Fitting a nanobody to a DUF424 family protein

A surface that mixes hydrophobic and polar groups sets a binder a double problem: it must cover the former without depriving the latter of hydrogen bonds. The site on this DUF424 family protein, from a Candidatus Aenigmatarchaeota archaeon, is such a surface, formed largely of strands with adjoining loops and helices. All structures and changes in binding described here are predictions, not measurements.

Target: MRAQQPNPSDPKKFWCKVYQTKHEVVAAICDEDVLGRTLEDEKFKLTVNRSFYGGLLIGERVALKIMQKVTIGNLMGEHIVEVALRGGFITRENLIFIDGVPHAQFAKLNQR

Starting nanobody: EVQLVESGGGLVQAGGSLRLSCVASGISVDFLLLAWYRQPPGNERDWVATIFLDSIGYADSVKGRFTVSRDNAKNTLYLQMNSLEPEDTATYYCWDELHKIWGQGTLVTVSS

Computed backbone of the complex, before any changes:
């Protein structure tokens, strides 16, 4: 007999890599299970590249903090897109779908 | 501010080749979802090709004849058009999905 210790929980994790360019700070974030997949439909054939998204594995709270700090977000996957929608970083108009997987980008304008 | 400027259009005979350029300013093209569209005379804009990182998709009507490439050092997107047909006559535009902006367009005329 064993304690029903649920293991937890909300296991949604995300791969995240942050880039500093001359003009912007870019976060590339994708769902854990999307990294490395090849997505194909009539308009696209792309691989969710480890070289672009494959940085640190993070949870939702860290992803939100990163999205708050960066100037551009590049998001791939159903779960990270939902996190960004709830956080107000994107709207449904920002979404495109590639082989049924949502992708979105946001840019923060430096306006007052 | 972000701008896209297309160039390289002109008059070419059927079967010929032409290379279009789209120079971006105010943002690095490295991470953008960029696209080529074309607008035939009297018609709506039609999707031609999309590039995102190393992934490229083409409309069926141009597959095998057109090639998209990107030169990150020059911050430029290219469209190499081979085996041109009169039906390829159009104003060609580049499109930045992140900022929802178009370039001014460059006219390509293919004569028989």
């Amino acid at each position: 007999m064993r304690a029903q210790q649920p293991n937890p929980s909300d296991p949604k994790k995300f791969w995240c890599k942050v880039y500093q360019t001359k003009h912007e700070v870019v976060a590339a974030i994708c769902d854990e299970d999307v990294l490395g997949r090849t997505l194909e439909d009539e308009k696209f054939k792309l691989t969710v590249n480890r070289s672009f998204y494959g940085g640190l594995l993070i949870g939702e709270r860290v992803a939100l903090k990163i999205m708050q700090k960066v100037t551009i977000g590049n998001l791939m996957g159903e779960h990270i897109v939902e996190v960004a929608l709830r956080g107000g970083f994107i709207t449904r108009e920002n979404l495109i779908f590639i082989d049924g997987v949502p992708h979105a980008q946001f840019a923060k304008l430096n306006q007052r | 501010e972000v701008q896209l400027v297309e160039s390289g259009g002109g008059l070419v005979q059927a079967g010929g080749s032409l290379r279009l350029s789209c120079v971006a300013s105010g943002i690095s093209v490295d991470f953008l979802l960029l696209a080529w569209y074309r607008q035939p005379p009297g018609n709506e804009r039609d999707w031609v090709a999309t590039i995102f990182l190393d992934s490229i998709g083409y409309a069926d009507s141009v597959k095998g004849r057109f090639t998209v490439s990107r030169d990150n050092a020059k911050n430029t997107l290219y469209l190499q058009m081979n085996s041109l047909e009169p039906e390829d006559t159009a104003t060609y535009y580049c499109w930045d999905e992140l900022h929802k902006i178009w370039g001014q367009g460059t006219l390509v005329t293919v004569s028989s």

Numbering runs sequentially along each chain and follows no antibody scheme. At the outset, binder Phe31 in CDR1 lies against target Tyr19, Thr21 and Phe52. The binder's own Phe52, in CDR2, meets target Asn74 and His103, while Leu98 in CDR3 covers target Ile72 and Gln105 to Ala107. Each round makes substitutions in the working design, the best so far, and is compared with it.

1. F52L + L53V + I56T leaves predicted affinity about the same. In CDR2, Leu52 keeps the contact with target His103 and trades Asn74 for Leu46, while Val53 still reaches target Phe52. Thr56, like the isoleucine before it, only grazes target Lys45. The exchanges appear to balance, and the starting sequence remains the working design.

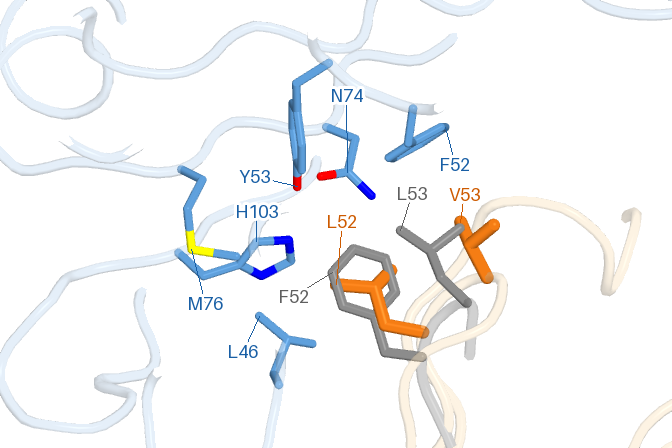
F52L and L53V near target Leu46, Phe52, Asn74 and His103, with old side chains gray, new ones orange and target residues blue. Here and below, any dashes link polar atoms that lie close in one sampled model; only those that persist from model to model count as bonds in the text.

2. I56T + E97H + L98A brings a large predicted gain. In CDR3, Glu97 only brushed target Ile96, whereas His97 lies against target Asn94 and Gln105 and hydrogen-bonds to the Asn94 backbone. Ala98 gives up most of the leucine's contacts, yet the binder backbone at 31 and 33 now bonds to target Asn74 and Gln105, respectively. Thr56 remains peripheral. A smaller residue at 98 may let the loops seat better, although no substitution is isolated. All are carried forward.

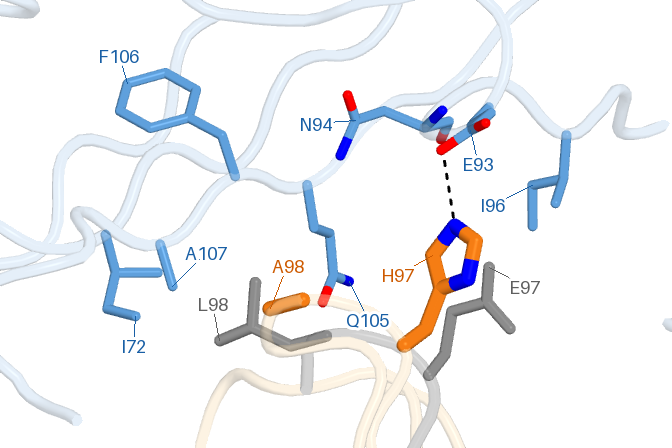
L98A and E97H beside target Ile72, Asn94, Ile96 and Gln105.

3. With I27V + L32F + S55N, the design ranks far lower and is set aside. Binder Ile27 had been marginal, Leu32 had rested on target Ile72, and Ser55 had touched target Leu46 and bonded to the Lys45 backbone. The variant cannot be placed reliably on the target, so there are no new contacts to explain the loss.

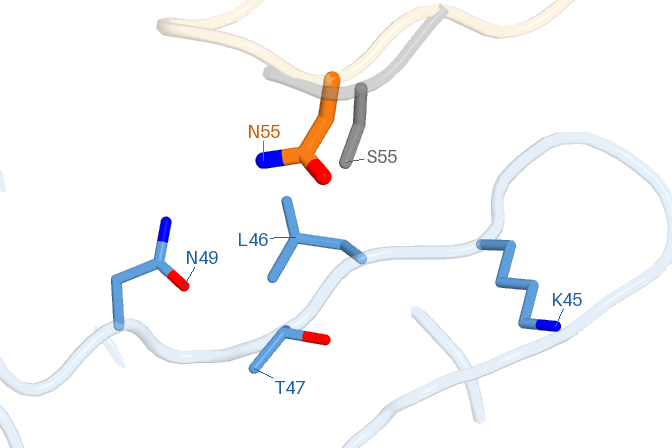
S55N with target Lys45, Leu46, Thr47 and Asn49.

4. Predicted affinity falls with L33Q + T50I. Gln33 adds a hydrogen bond to target His103, and Ile50 meets target Phe44 as the threonine did. However, binder Phe31 loses its backbone bond to target Asn74, and Leu32 leaves target Ile72. The new bond seems to come at the price of displacing CDR1. Neither substitution is kept.

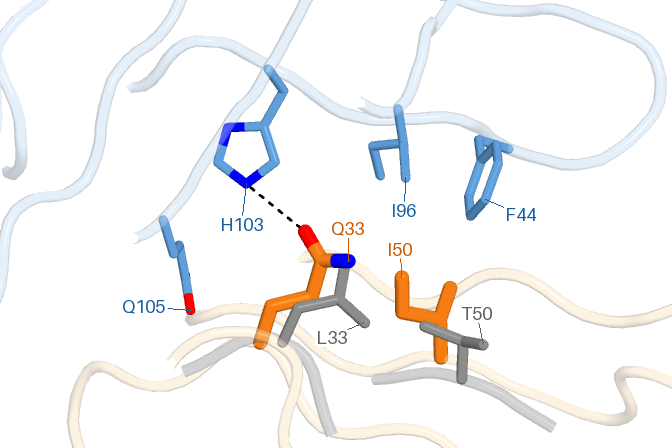
L33Q and T50I near target Phe44, His103 and Gln105.

5. L33S + A98I is predicted to bind far more weakly and is discarded. Both binder positions had engaged target Gln105, Leu33 through a backbone hydrogen bond and Ala98 through close contact. No dependable complex emerges. A branched isoleucine might crowd the space that alanine fits, but the serine could also be responsible.

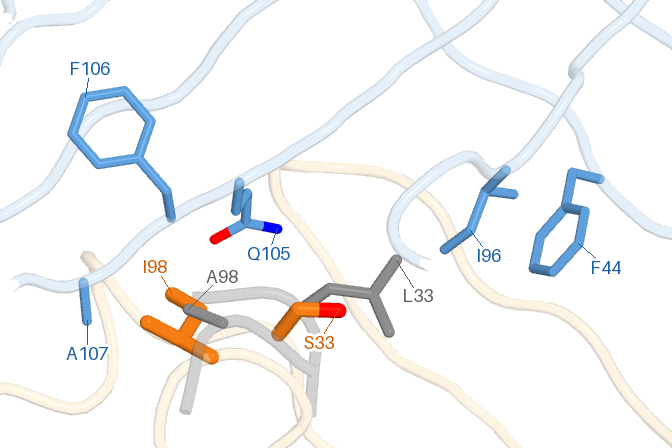
A98I and L33S near target Ile96, Gln105, Phe106 and Ala107.

6. L32F + F52Y ranks worse, leaving the working design unchanged. Phe32 preserves the contact with target Ile72, and Tyr52 adds hydrogen bonds to target Asn74 and His103. Elsewhere, binder His97 loses its bond to the target Asn94 backbone, and Lys100 its salt bridge with target Glu93. The bulkier side chains may shift the binder enough to cost more in CDR3 than they gain locally.

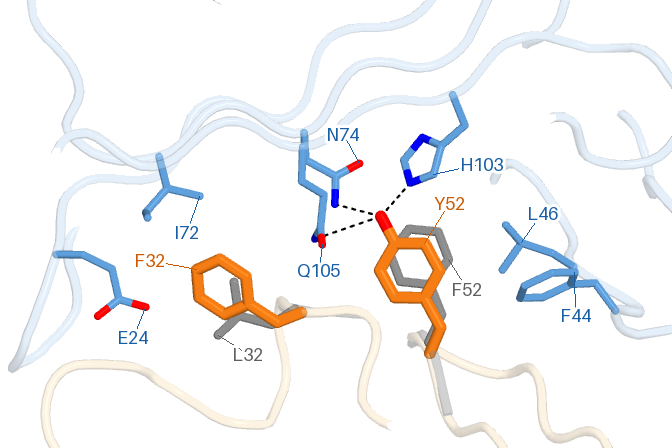
F52Y and L32F among target Leu46, Ile72, Asn74 and His103.

7. S28D + S55T makes no appreciable predicted difference and is not adopted. Ser28 in CDR1 only skimmed the target, whereas Asp28 hydrogen-bonds along the target loop from Thr21 to His23. Thr55 repeats the serine's contacts with target Lys45 and Leu46. The new bonds may merely repay the cost of taking water away from a carboxylate.

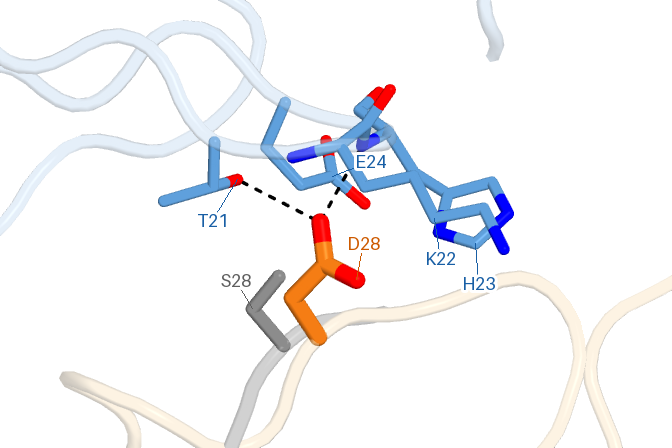
S28D beside target Thr21, Lys22, His23 and Glu24.

8. I27L + F31P + D54E gives a predicted loss. Leu27 stays marginal, and Glu54 gains a hydrogen bond to target Asn49. Binder Phe31 had spanned target Tyr19, Thr21, Val26 and Phe52, but proline reaches only Val26, and the backbone bond to target Asn74 disappears. Removing the aromatic ring is the likeliest cause. The set is dropped.

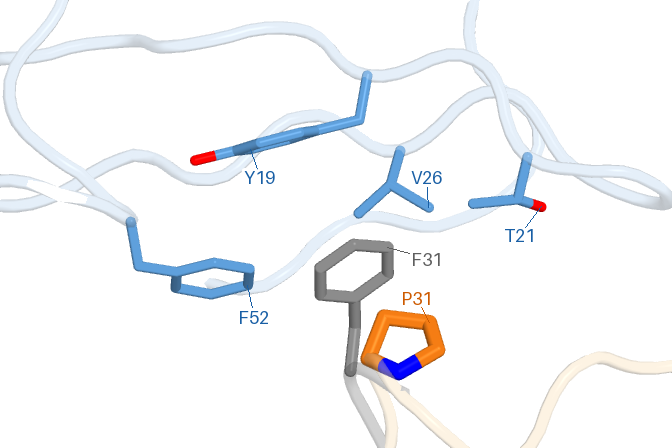
F31P facing target Tyr19, Thr21, Val26 and Phe52.

9. Predicted affinity rises sharply with D30E + S55M. Binder position 30 has no lasting target contact before or after. Met55 surrenders the serine's bond to the target Lys45 backbone but stretches across target Phe44, Lys45, Leu46 and Ile98. Binder Leu33 and His97 also reach target Ile96, and framework Trp47 meets target Phe44, although the Lys100 salt bridge is lost. Better cover of this hydrophobic patch plausibly explains the gain, and the variant becomes the working design.

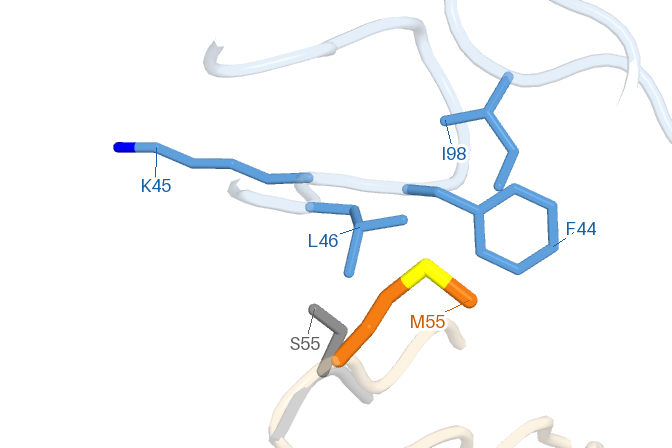
S55M with target Phe44, Lys45, Leu46 and Ile98.

10. The variant S28T + D54G + M55G ranks higher and takes over as the working design. Thr28 bonds to target Thr21 as the serine did. Asp54 had hardly reached target Asn49, whereas Gly54 pairs backbone to backbone with target Thr47. Gly55 abandons the methionine's packing, but binder Phe52 leaves target Asn74 and takes up target Phe44 and Ile98. The glycines probably let CDR2 approach the strand while another side chain covers the patch.

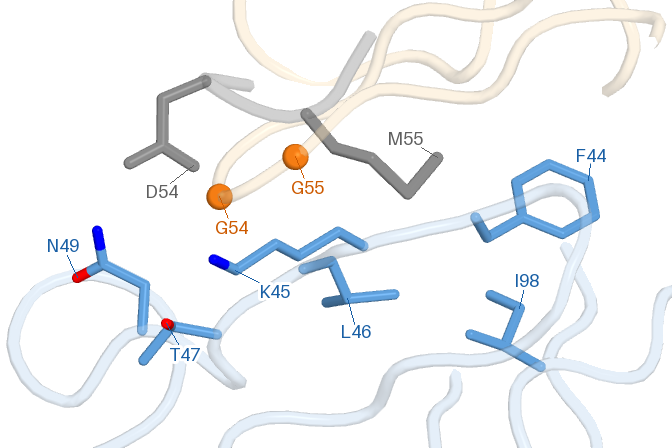
M55G and D54G along target Phe44 to Thr47, with Asn49 and Ile98.

11. After L53V + H99R, the ranking is essentially unchanged. Val53 keeps target Phe52 but loses Asn49. In CDR3, Arg99 replaces the histidine's hydrogen bond to target Glu24 with a salt bridge and still touches target Ala107. Water may compete well for this charge pair, leaving little net benefit. The working design stands.

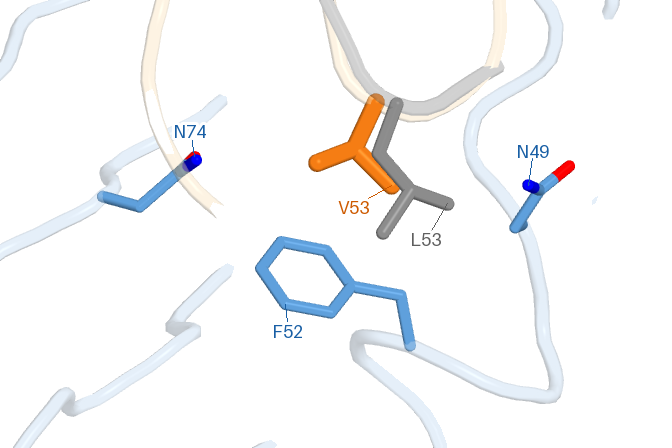
L53V near target Asn49, Phe52 and Asn74.

12. G54D + H99R produces a large predicted loss and is rejected. Arg99 again pairs with target Glu24, but Asp54 loses the backbone bond to target Thr47. Binder Phe52 slips from target Phe44 and Ile98 back to Asn74, and Leu53 leaves target Asn49. Since H99R was tolerated in round 11, the aspartate is the probable cause, apparently undoing the close fit of CDR2.

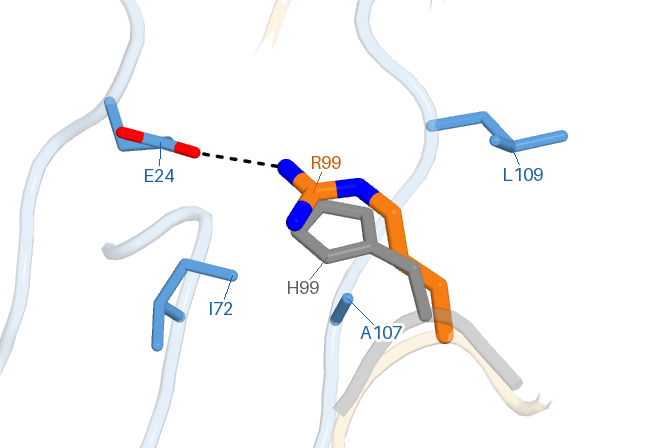
H99R with target Glu24, Ile72, Ala107 and Leu109.

13. T50L + F52V + G54L ranks lower and is not retained. Leu50 still meets target Phe44, but Val52 holds only target Leu46, where the ring had also covered Phe44 and Ile98. Leu54 forfeits the backbone bond to target Thr47. That aspartate and leucine both lose this bond suggests that the present loop shape disfavors a side chain at 54, whether charged or not.

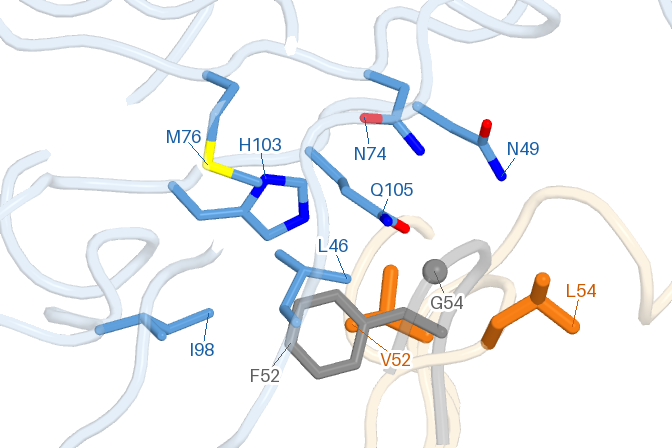
F52V and G54L near target Leu46, Asn49, Ile98 and His103.

14. L33T + L53V + H99G is predicted to bind more tightly and is adopted. Leu33 had leaned on target Ile96; Thr33 instead hydrogen-bonds to target His103 and Gln105 while keeping its backbone bond. The backbone of binder Phe31 also gains a bond to Gln105. Val53 retains target Phe52. Gly99 releases target Glu24, which now bonds to binder Thr28. A compact hydroxyl side chain seems suited to the polar strand residues, although the glycine may share the credit.

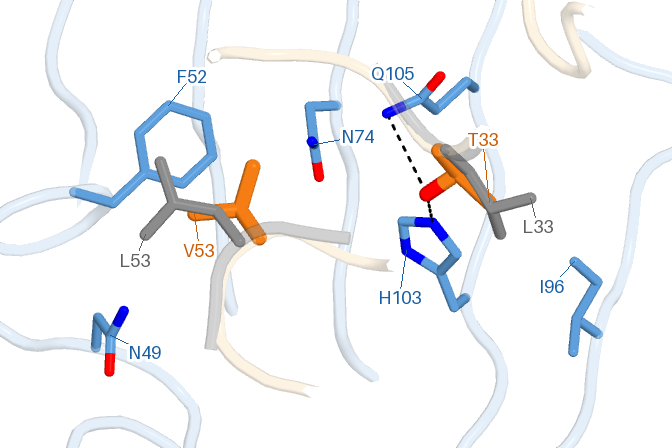
L53V and L33T with target Phe52, Ile96, His103 and Gln105.

15. With E30R + T33P + V53P, predicted affinity falls steeply. Arg30 only brushes target Tyr19, and Pro53 still touches target Phe52. Pro33, lacking both a hydroxyl and a backbone NH, loses the threonine's hydrogen bonds to target His103 and Gln105. The bonds from binder Phe31 to Gln105 and from His97 to the target Asn94 backbone also vanish, suggesting wider disruption. The working design is kept.

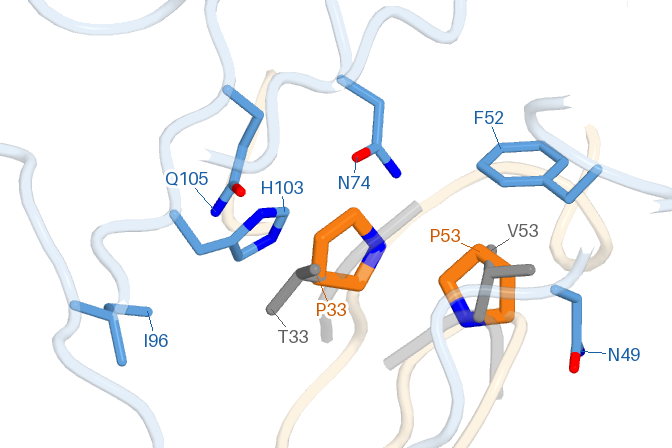
T33P and V53P near target Phe52, Asn74, His103 and Gln105.

16. V29I + T33P + H97Q ranks worse and is left behind. Binder position 29 stays clear of the target. Pro33 touches target His103 and Gln105 without bonding to them, and binder Phe31 again loses its bond to Gln105. Gln97 makes only glancing contacts where histidine had engaged target Asn94 and Ile96. Either the proline or the glutamine could account for the decline.

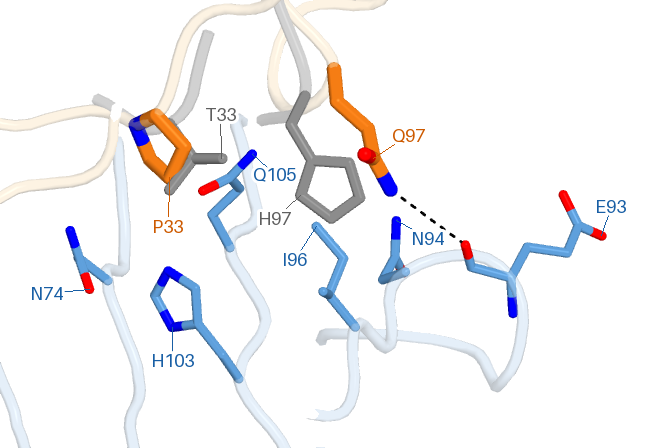
T33P and H97Q beside target Asn94, Ile96, His103 and Gln105.

17. A predicted loss follows T33L + F52L + A98L, and none is carried forward. Leu33 keeps only its backbone bond to target Gln105, and Leu52 lets go of target Ile96, Ile98 and His103. Leu98 touches more of the target than alanine, including Ile72 and Phe106, but loses the backbone pairing with Ala107. Binder His97 also leaves target Asn94 and Ile96. Broader contact at 98 and a new salt bridge from binder Asp96 to target Arg112 apparently fail to compensate.

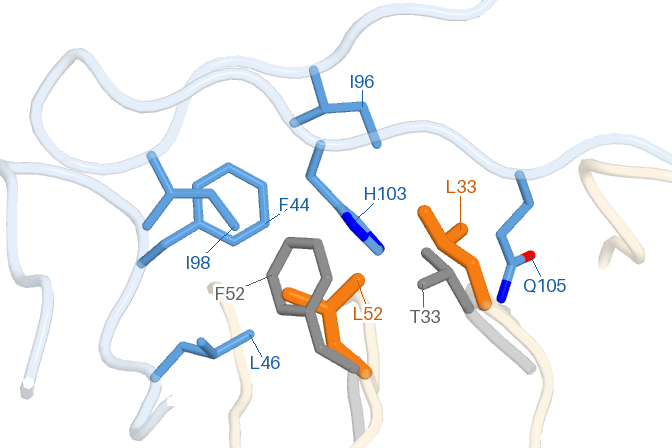
F52L and T33L among target Leu46, Ile96, Ile98, His103 and Gln105.

18. F31I + T33V + G57S ranks far lower and is declined. Ile31 loses target Tyr19 and Thr21, along with the backbone bond to Asn74. Val33 resembles threonine in shape but cannot make its side-chain hydrogen bonds. Ser57 gains a bond to the target Lys43 backbone, while binder Tyr58 loses its own and Trp47 leaves target Phe44. Both CDR1 and CDR2 seem to suffer, so no single substitution can be blamed.

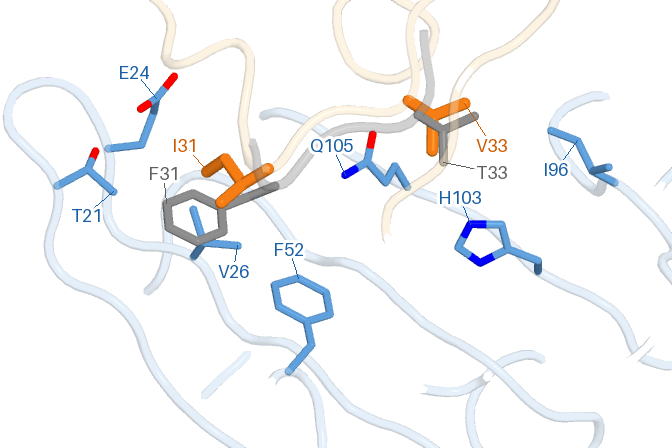
F31I and T33V near target Thr21, Val26, Phe52, His103 and Gln105.

The best design is the one from round 14. It has a confidently predicted interface and ranks far higher than the start, differing from it by S28T + D30E + L33T + L53V + D54G + S55G + I56T + E97H + L98A + H99G.

Final nanobody: EVQLVESGGGLVQAGGSLRLSCVASGITVEFLTLAWYRQPPGNERDWVATIFVGGTGYADSVKGRFTVSRDNAKNTLYLQMNSLEPEDTATYYCWDHAGKIWGQGTLVTVSS

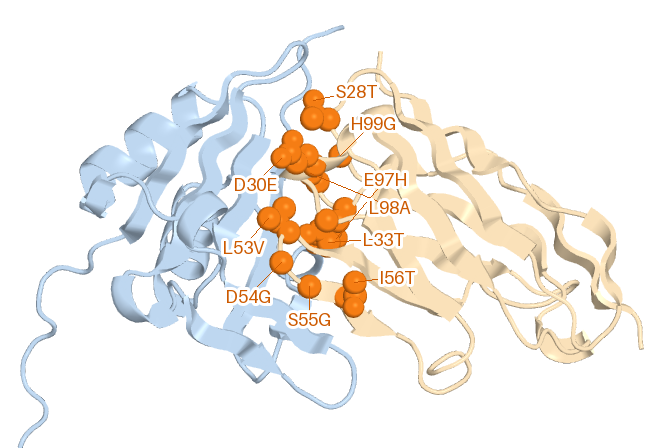
The final complex, with the target pale blue, the binder pale orange and side chains that differ from the start as orange spheres.

The predictions favor aromatic anchors combined with close backbone contact, although the grouped substitutions make each assignment an inference. Phenylalanine at binder position 31 covers target Tyr19, Thr21, Val26 and Phe52, and phenylalanine at 52 covers target Phe44, Leu46, Ile96, Ile98 and His103. Leu32, Trp47 and Val53 add smaller hydrophobic contacts. The polar residues are best met by threonine at 33, facing target His103 and Gln105, and histidine at 97, beside target Asn94.

Elsewhere the predictions favor small residues. With glycine at binder positions 54 and 55, the backbone at 54, 56 and 58 pairs with target Thr47, Lys45 and Lys43, and alanine at 98 pairs with target Ala107. The changes to avoid are proline or a purely hydrophobic side chain at 33, smaller replacements for the anchoring rings in this arrangement, a side chain at 54 once CDR2 lies against the strand, and bulk at 98. Extra hydrogen bonds or salt bridges around target Thr21 to Glu24 offer little predicted benefit on their own.